User: What surface does this binder cover?

Model: The modelled site on a bacterial Topoisomerase 6 subunit A/Spo11 TOPRIM domain-containing protein is an exposed strand edge flanked by helices. The 65-residue minibinder pairs its second strand with that edge and lays a helix on either side.

User: The target is: MRGWCRLIQNDLKIPLYFFGDLDAYTIQNIYRTLKAGSAASLIRNSEFCAPEVRFLGVLPEDIKKYDLPDYPVREKDVQEGRALKKARDVLQNDPFFKDKKNKGLSNILNWLLKNKRRCEQQAYFSVAPDDPWMPEKIIIDKIKRKEFV

The starting binder is: MSEEERERNREAMRRRLGNMKSVRDGDDVSLVIIIDPLDVDPESVLRKVRAAIAEAERIEKALNQ

In silico complex, binder last:
């Protein structure tokens, strides 16, 4: 088993950013695992984590700033429904979300719990529907302006 | 926005941006990892992280020549 995939990001000079959907599953399962690893993965691969990675979006503030289409969590969104049911307990009891270093992610998860809305990464296409480059331009702008958590 | 329109835009997102995008600002380079919501298994995300780290190492070597 290759356990040498250490936290190489600590040695890298090239910043890493993540871009994904605004929903509780992504925050609780994907971003948390990315920054802190999962317990099952950590038994063998404790150095897969990228603790210095930043999250560009979608962020709650992006919805108003870019006039993004968001929508309420639907009955058929089974994965998100499960994630929201756990979110209150996760915010109260998970050391990762209680750590001040992860306050940005905790604020996002709390926003999701309160509002029960989703915004998908492809929503950025609505900013300029006839410019297929607009999502990329927004990503670049967010990096330059440090609009990340 | 209709369900069909959202799905078309999601497919366009995958085609346009893929899984990873290099962003250049002068001499500064960054990597953006695009999370595919249809492939949200944590192990798959960790594979993407490994690929991004390898790409960052390659870029660093190229810049330090």
């Amino acid at each position: 088993m290759r356990g040498w995939c250490r936290l190489i990001q600590n040695d890298l000079k090239i910043p890493l950013y993540f871009f994904g959907d605004l929903d509780a599953y992504t925050i609780q399962n994907i971003y948390r695992t990315l920054k802190a690893g999962s317990a099952a993965s950590l038994i063998r691969n404790s150095e897969f984590c990228a603790p210095e990675v930043r999250f560009l979006g979608v962020l709650p503030e992006d919805i108003k700033k870019y006039d993004l289409p968001d929508y309420p969590v639907r009955e058929k969104d089974v994965q998100e429904g499960r994630a929201l049911k756990k979110a209150r307990d996760v915010l109260q009891n998970d050391p990762f979300f209680k750590d001040k270093k992860n306050k940005g992610l905790s604020n996002i998860l709390n926003w999701l719990l309160k509002n029960k809305r989703r915004c998908e990464q492809q929503a950025y296409f609505s900013v300029a529907p006839d410019d297929p480059w607009m999502p990329e331009k927004i990503i670049i702008d967010k990096i330059k302006r440090k609009e990340f958590v | 926005m209709s369900e069909e329109e959202r799905e078309r835009n999601r497919e366009a997102m995958r085609r346009r941006l893929g899984n990873m995008k290099s962003v250049r600002d002068g001499d500064d380079v960054s990597l953006v990892i695009i999370i595919d919501p249809l492939d949200v298994d944590p192990e798959s995300v960790l594979r993407k992280v490994r690929a991004a780290i390898a790409e960052a190492e390659r870029i660093e070597k190229a810049l330090n020549q």

What are the answers based on?

Model: Every structure and binding effect here comes from computation, not measurement. Each candidate is built from the incumbent, the best design so far, and compared with it.

User: Binder R16, in the first helix, rests on target W133, and binder V32, in the second strand, on target L56 and I139. Any binding penalty from R16W with V32W?

Model: Yes, a large predicted penalty. No reliable pose emerges. Tryptophan may be too bulky for the valine's space, though either edit could be responsible.

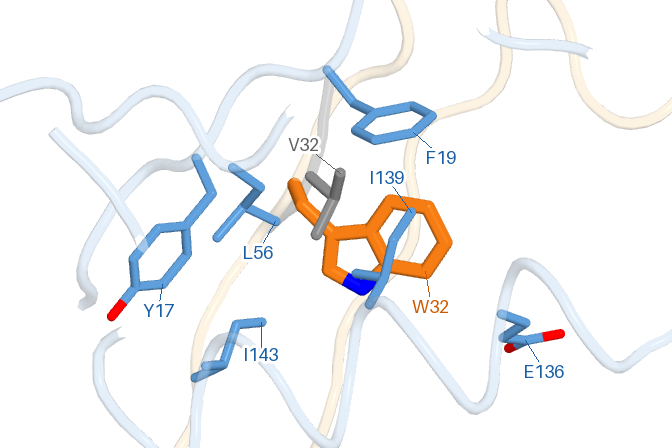
V32W near target L56 and I139, with the old side chain gray, the new one orange and target residues blue. Throughout, dashed lines are the polar contacts of just the one model drawn; a bond that most other predictions lack is treated as absent in the text.

User: Binder M13, in the first helix, touches target F19, Q121, Q122 and F125; binder R50, in the second, touches target F48. Does the M13P, R50Q variant bind more tightly than the incumbent?

Model: No; predicted binding is far weaker, and the binder's placement is uncertain. Proline probably disrupts the helix while removing methionine's long hydrophobic reach, but R50Q may contribute.

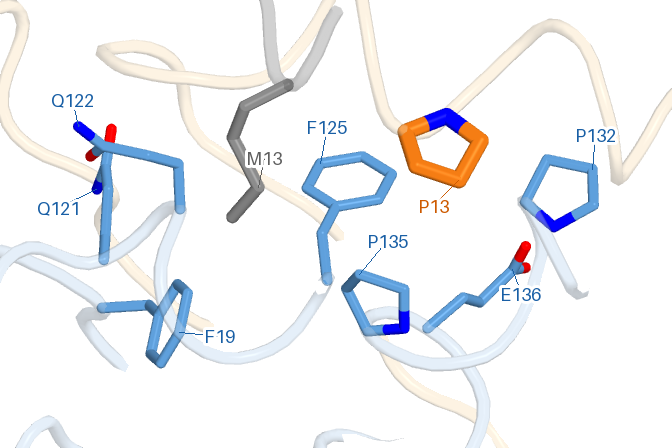
M13P, overlaid on the earlier pose, with target F19, Q121, Q122 and F125.

User: Tighter or looser after pairing V32W with P37E, which replaces a binder loop proline lying against target D21?

Model: Much looser, by prediction, with no dependable pose. The recurrence of V32W suggests crowding, though glutamate could also repel target D21.

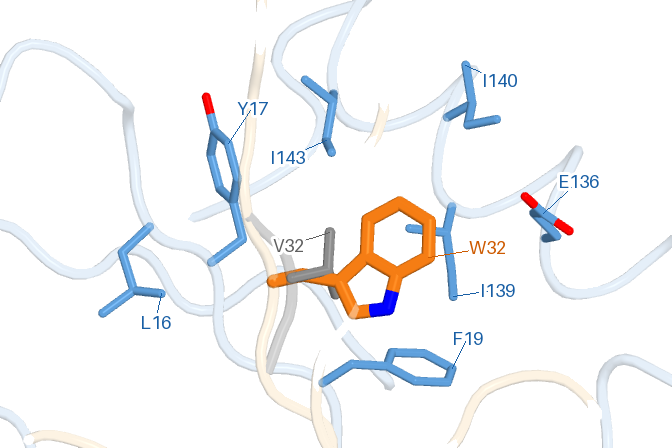
V32W among target Y17, F19 and I139.

User: In the binder's second helix, V49 meets target L34, and A56 meets target L12 and I14. What would you expect V49Q with A56V to do to binding?

Model: Probably weaken it greatly. The model cannot place this candidate with confidence. A polar amide may sit badly against leucine, and valine may crowd the alanine's spot.

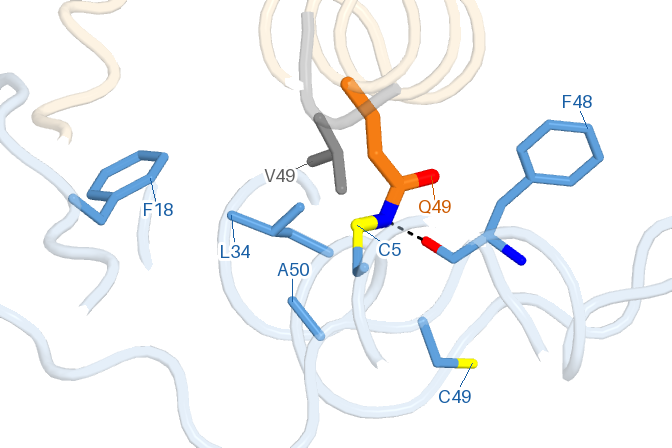
V49Q near target L34, F48 and C49.

User: Binder N9, in the first helix, lies on target Q122 and F125; binder V45, in the second, on target I30. Any penalty from N9L with V45I?

Model: None; it's a predicted bonus, and this becomes the incumbent. Binder L9 keeps the same partners, while binder I45 reaches target T33 and L34 as well as I30. Binder M13 gains target P135, and binder V40 loses target Y25. Fuller hydrophobic packing plausibly helps, though the credit cannot be divided.

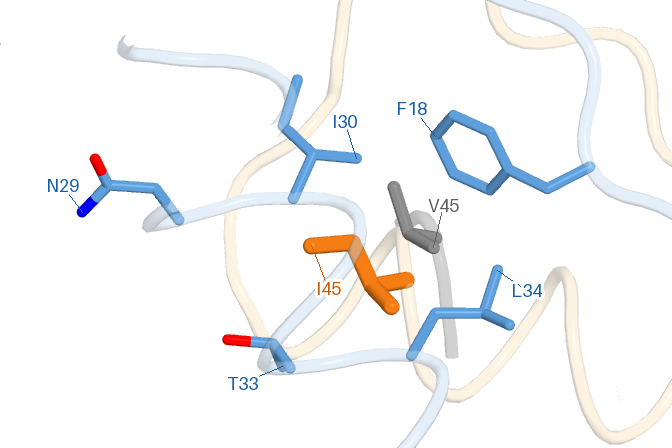
V45I beside target I30, T33 and L34.

User: In the binder's loop, I35 touches target F18 and I30, and its backbone bonds to target F19 and Q121. Binder V40 now also touches target I30. Does I35V with V40T bind more tightly?

Model: No; it is computed to be far weaker. Binder V35 keeps the backbone bonds but trades target I30 for G20, and binder T40 gains a backbone hydrogen bond to target Y25. Binder R10 loses its salt bridge to target D21 and its contacts with E120 and Q121. Those indirect losses may matter more than either side chain.

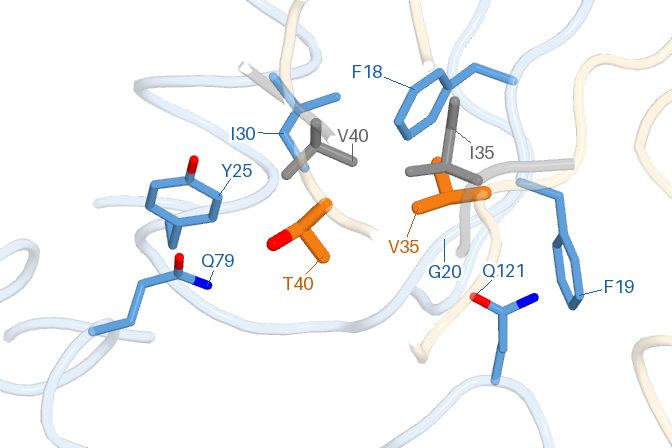
I35V and V40T with target F18, G20, Y25 and I30.

User: Binder E60, in the second helix, lies against target L12, K13 and I14, hydrogen bonding to the backbone of the last two. Tighter or looser after E60Q together with I35V?

Model: Much looser in the prediction. Binder Q60 only grazes target L12 and I14, and those hydrogen bonds disappear, while binder V35 keeps the isoleucine's partners. The glutamate may anchor this end of the helix, although E60Q is not tested alone.

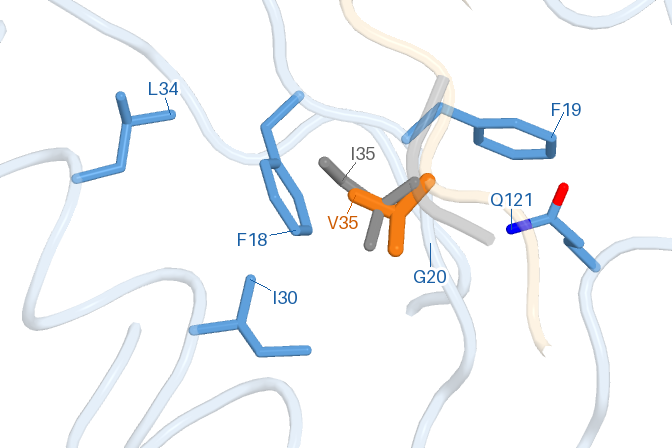
I35V beside target F18, F19 and I30.

User: In the incumbent, binder R16 touches target W133 and forms a salt bridge with E136. Binder S30, in the second strand, touches target Y17. What should R16F with S30E do?

Model: Probably weaken binding greatly; no credible arrangement appears. Phenylalanine cannot make the salt bridge, and glutamate brings bulk and charge beside the paired strands. Either could explain it.

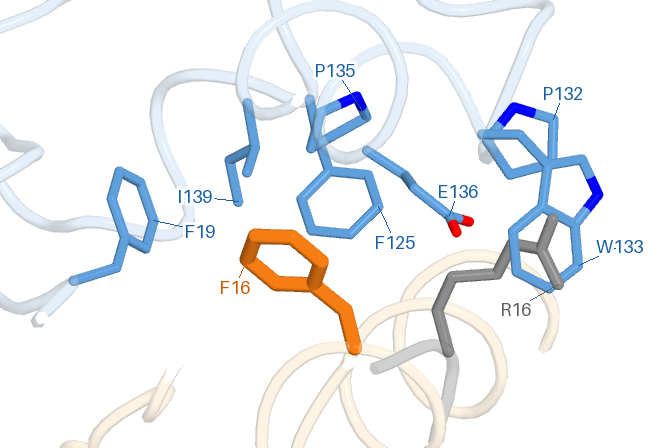
R16F near target W133 and E136.

User: Binder R6, in the first helix, touches target Y71, bonds to Q122 through backbone and forms a salt bridge with E120, despite nearby R74. Any penalty from R6V with E60Y, which replaces the glutamate bonded to target K13 and I14?

Model: Yes, a heavy predicted one, with the pose unresolved. Removing charged attachments from both helices at once may be the cause.

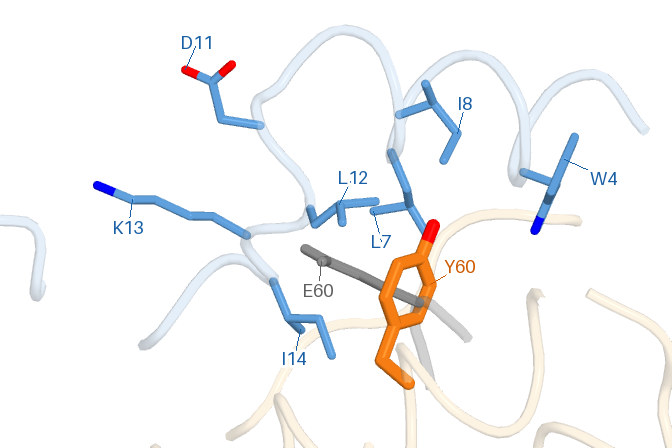
E60Y near target L12, K13 and I14.

User: Binder I53, in the second helix, sits on target I8 and L12. Does I53N, combined with R6I at the arginine facing target E120, bind more tightly?

Model: No; modelled binding is far weaker, without a trustworthy pose. The pair sacrifices a salt bridge and puts a polar group on a hydrophobic patch, both plausible costs.

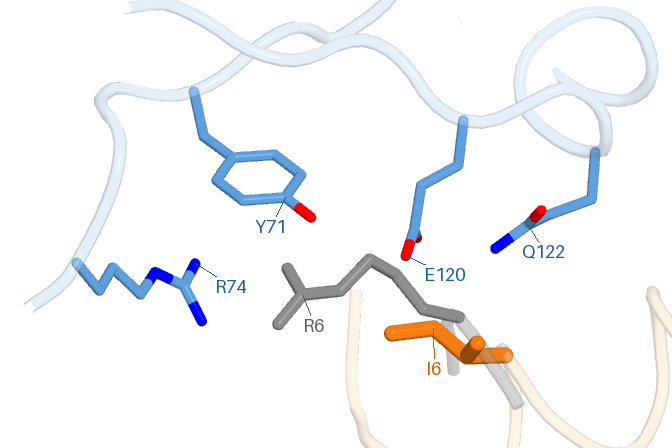
R6I with target Y71, R74 and E120.

User: Tighter or looser after R16K and S30P, at the binder positions touching target W133 and E136, and target Y17, respectively?

Model: Far looser, as predicted, with no settled placement. Lysine retains the charge, so suspicion falls on proline distorting the strand beside binder L31, which pairs with target P15 and Y17. Arginine's shape could matter too.

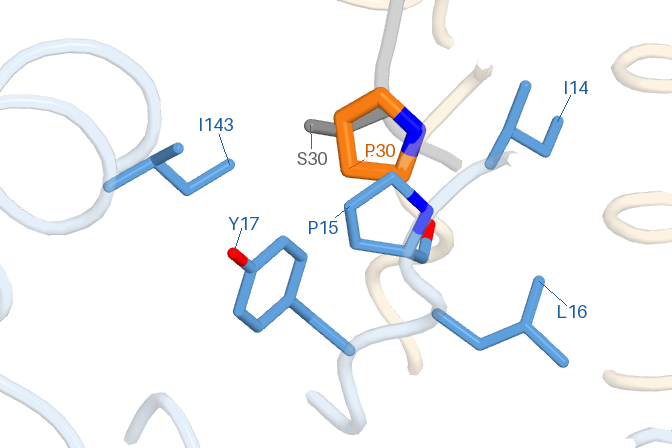
S30P, overlaid on the earlier pose, beside target P15, L16 and Y17.

User: Binder I35 touches target F18 and I30, and binder I45 touches target I30, T33 and L34. What do you expect from I35W with I45W?

Model: Probably much weaker binding. The model finds no convincing fit. Both positions face target I30, so two large rings likely overfill the space.

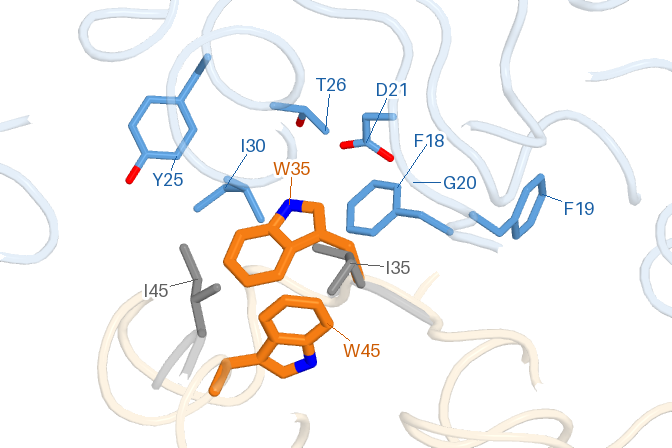
I35W and I45W around target F18, Y25 and I30.

User: In the binder's loop, P37 only brushes target D21, and V40 touches target I30. Any penalty from P37D with V40T?

Model: None; the prediction is a bonus, making this the incumbent. Binder D37 has no lasting target contact, binder T40 gives up target I30 for a backbone hydrogen bond to Y25, and binder L17 gains target F19. The loop may settle more comfortably, but that same bond appeared when V40T fared badly with I35V, so the contacts don't fully explain the gain.

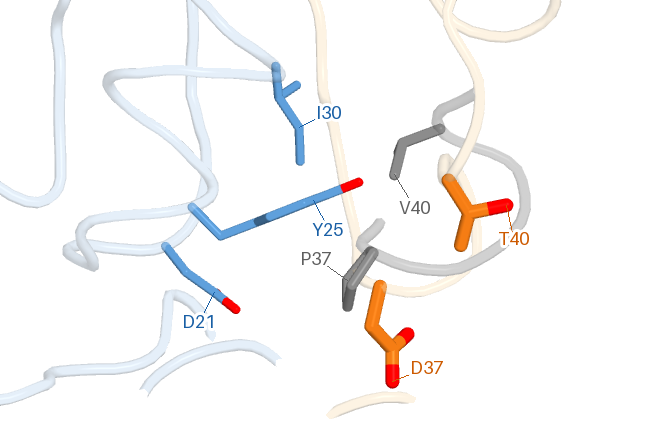
P37D and V40T near target D21, Y25 and I30.

User: Binder R6 still touches target Y71 and pairs with E120. Binder D25, in the first strand, lies against target K144. Does R6Y with D25L bind more tightly?

Model: No; expected binding is far weaker, and the pose is doubtful. Each edit removes a charge facing its opposite. Every replacement of binder R6 has fared badly, suggesting its salt bridge matters, though each came with another edit.

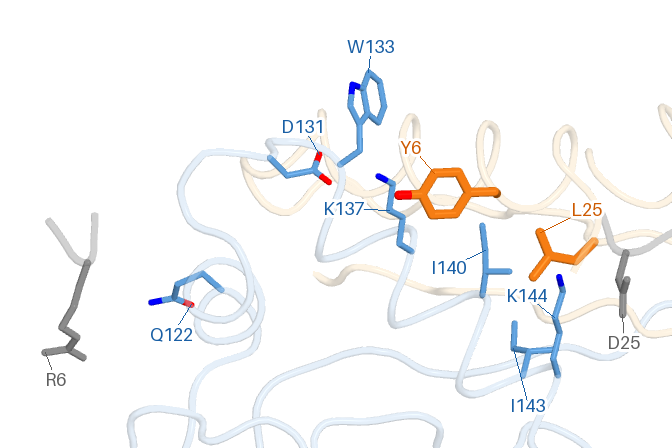
D25L and R6Y, overlaid on the earlier pose, with target K144 and Q122.

User: Binder I34, in the second strand, touches target F19; binder I35 now touches target F18, I30 and L34. Tighter or looser after I34H with I35V?

Model: Tighter, by prediction, and this becomes the incumbent. Binder H34 keeps target F19 and adds packing and a hydrogen bond with Q121. Binder V35 loses target L34 but keeps its backbone bonds, and binder E57 gains target L12. Histidine plausibly suits a spot between an aromatic ring and an amide. Still, I35V appeared in two much weaker candidates, so its effect may depend on context, and neither edit is isolated.

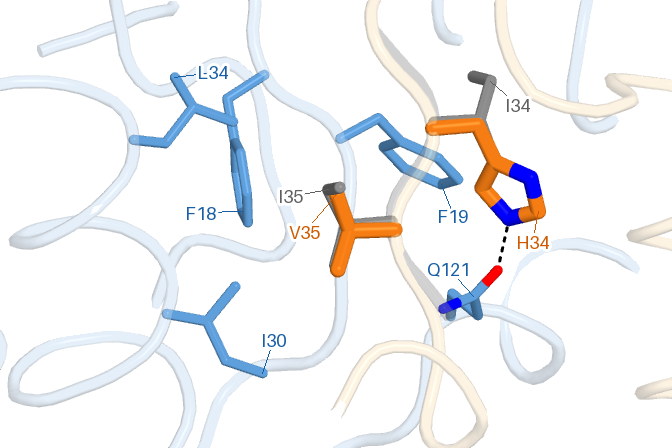
I34H and I35V with target F18, F19, I30 and Q121.

User: Binder V29, in the second strand, just skims target I14 and P15, and binder E57, in the second helix, rests on target L12. What should V29M with E57S do?

Model: Probably weaken binding, so the incumbent stays. Binder M29 gains no firmer contact, binder S57 scarcely reaches target L12, and binder M13 loses target F19. Serine may simply be too short to cover the leucine.

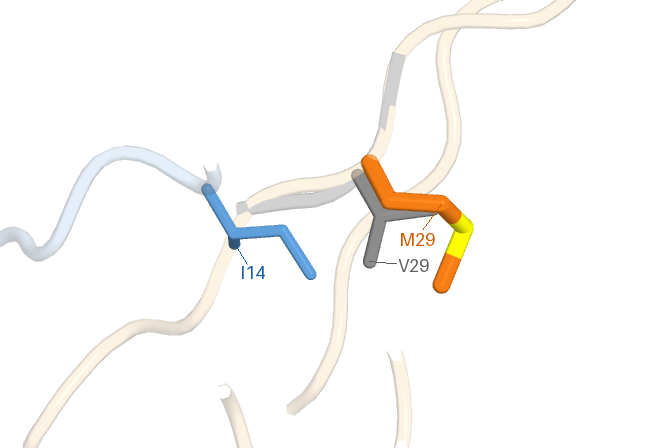
V29M near target I14.

User: Which design is best overall?

Model: The one carrying N9L, V45I, P37D, V40T, I34H and I35V. It has a confidently modelled interface and is predicted to bind far better than the start.

Its sequence is: MSEEERERLREAMRRRLGNMKSVRDGDDVSLVIHVDDLDTDPESILRKVRAAIAEAERIEKALNQ

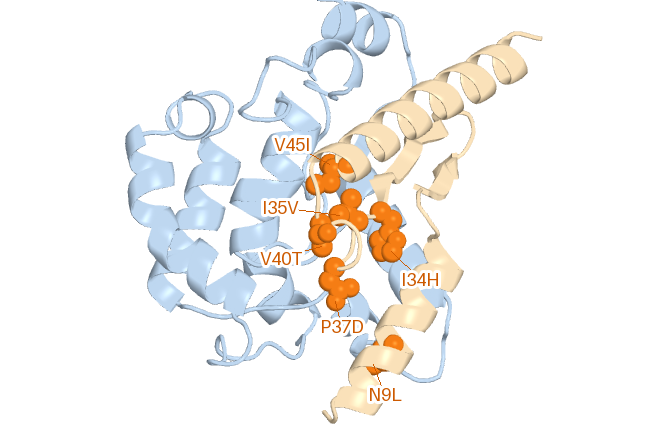
The final complex, with the target pale blue, the binder pale orange and changed side chains as orange spheres.

User: What does this target want from a binder?

Model: The predictions favor an intact central pairing, with the backbone of binder L31, I33 and V35 bonded to target P15, Y17 and F19. Around it they favor moderately sized hydrophobic side chains: binder L9 and M13 on target F125, V32 on target L56, V35 and I45 on target I30, V49 on target L34, and I53 on target L12.

They also favor matched polar groups: binder R6 and R10 facing target E120, R16 and K21 facing target E136, H34 bonding to target Q121, and E60 bonding to the backbone of target K13. In the binder's loop, D37 and T40 are favored together.

They disfavor tryptophan at binder 32, 35 and 45, proline at 13 and 30, polar replacements at 49 and 53, and loss of the charges at 6, 16 and 60. All edits came in pairs, so these preferences are inferences, and real binding remains unknown.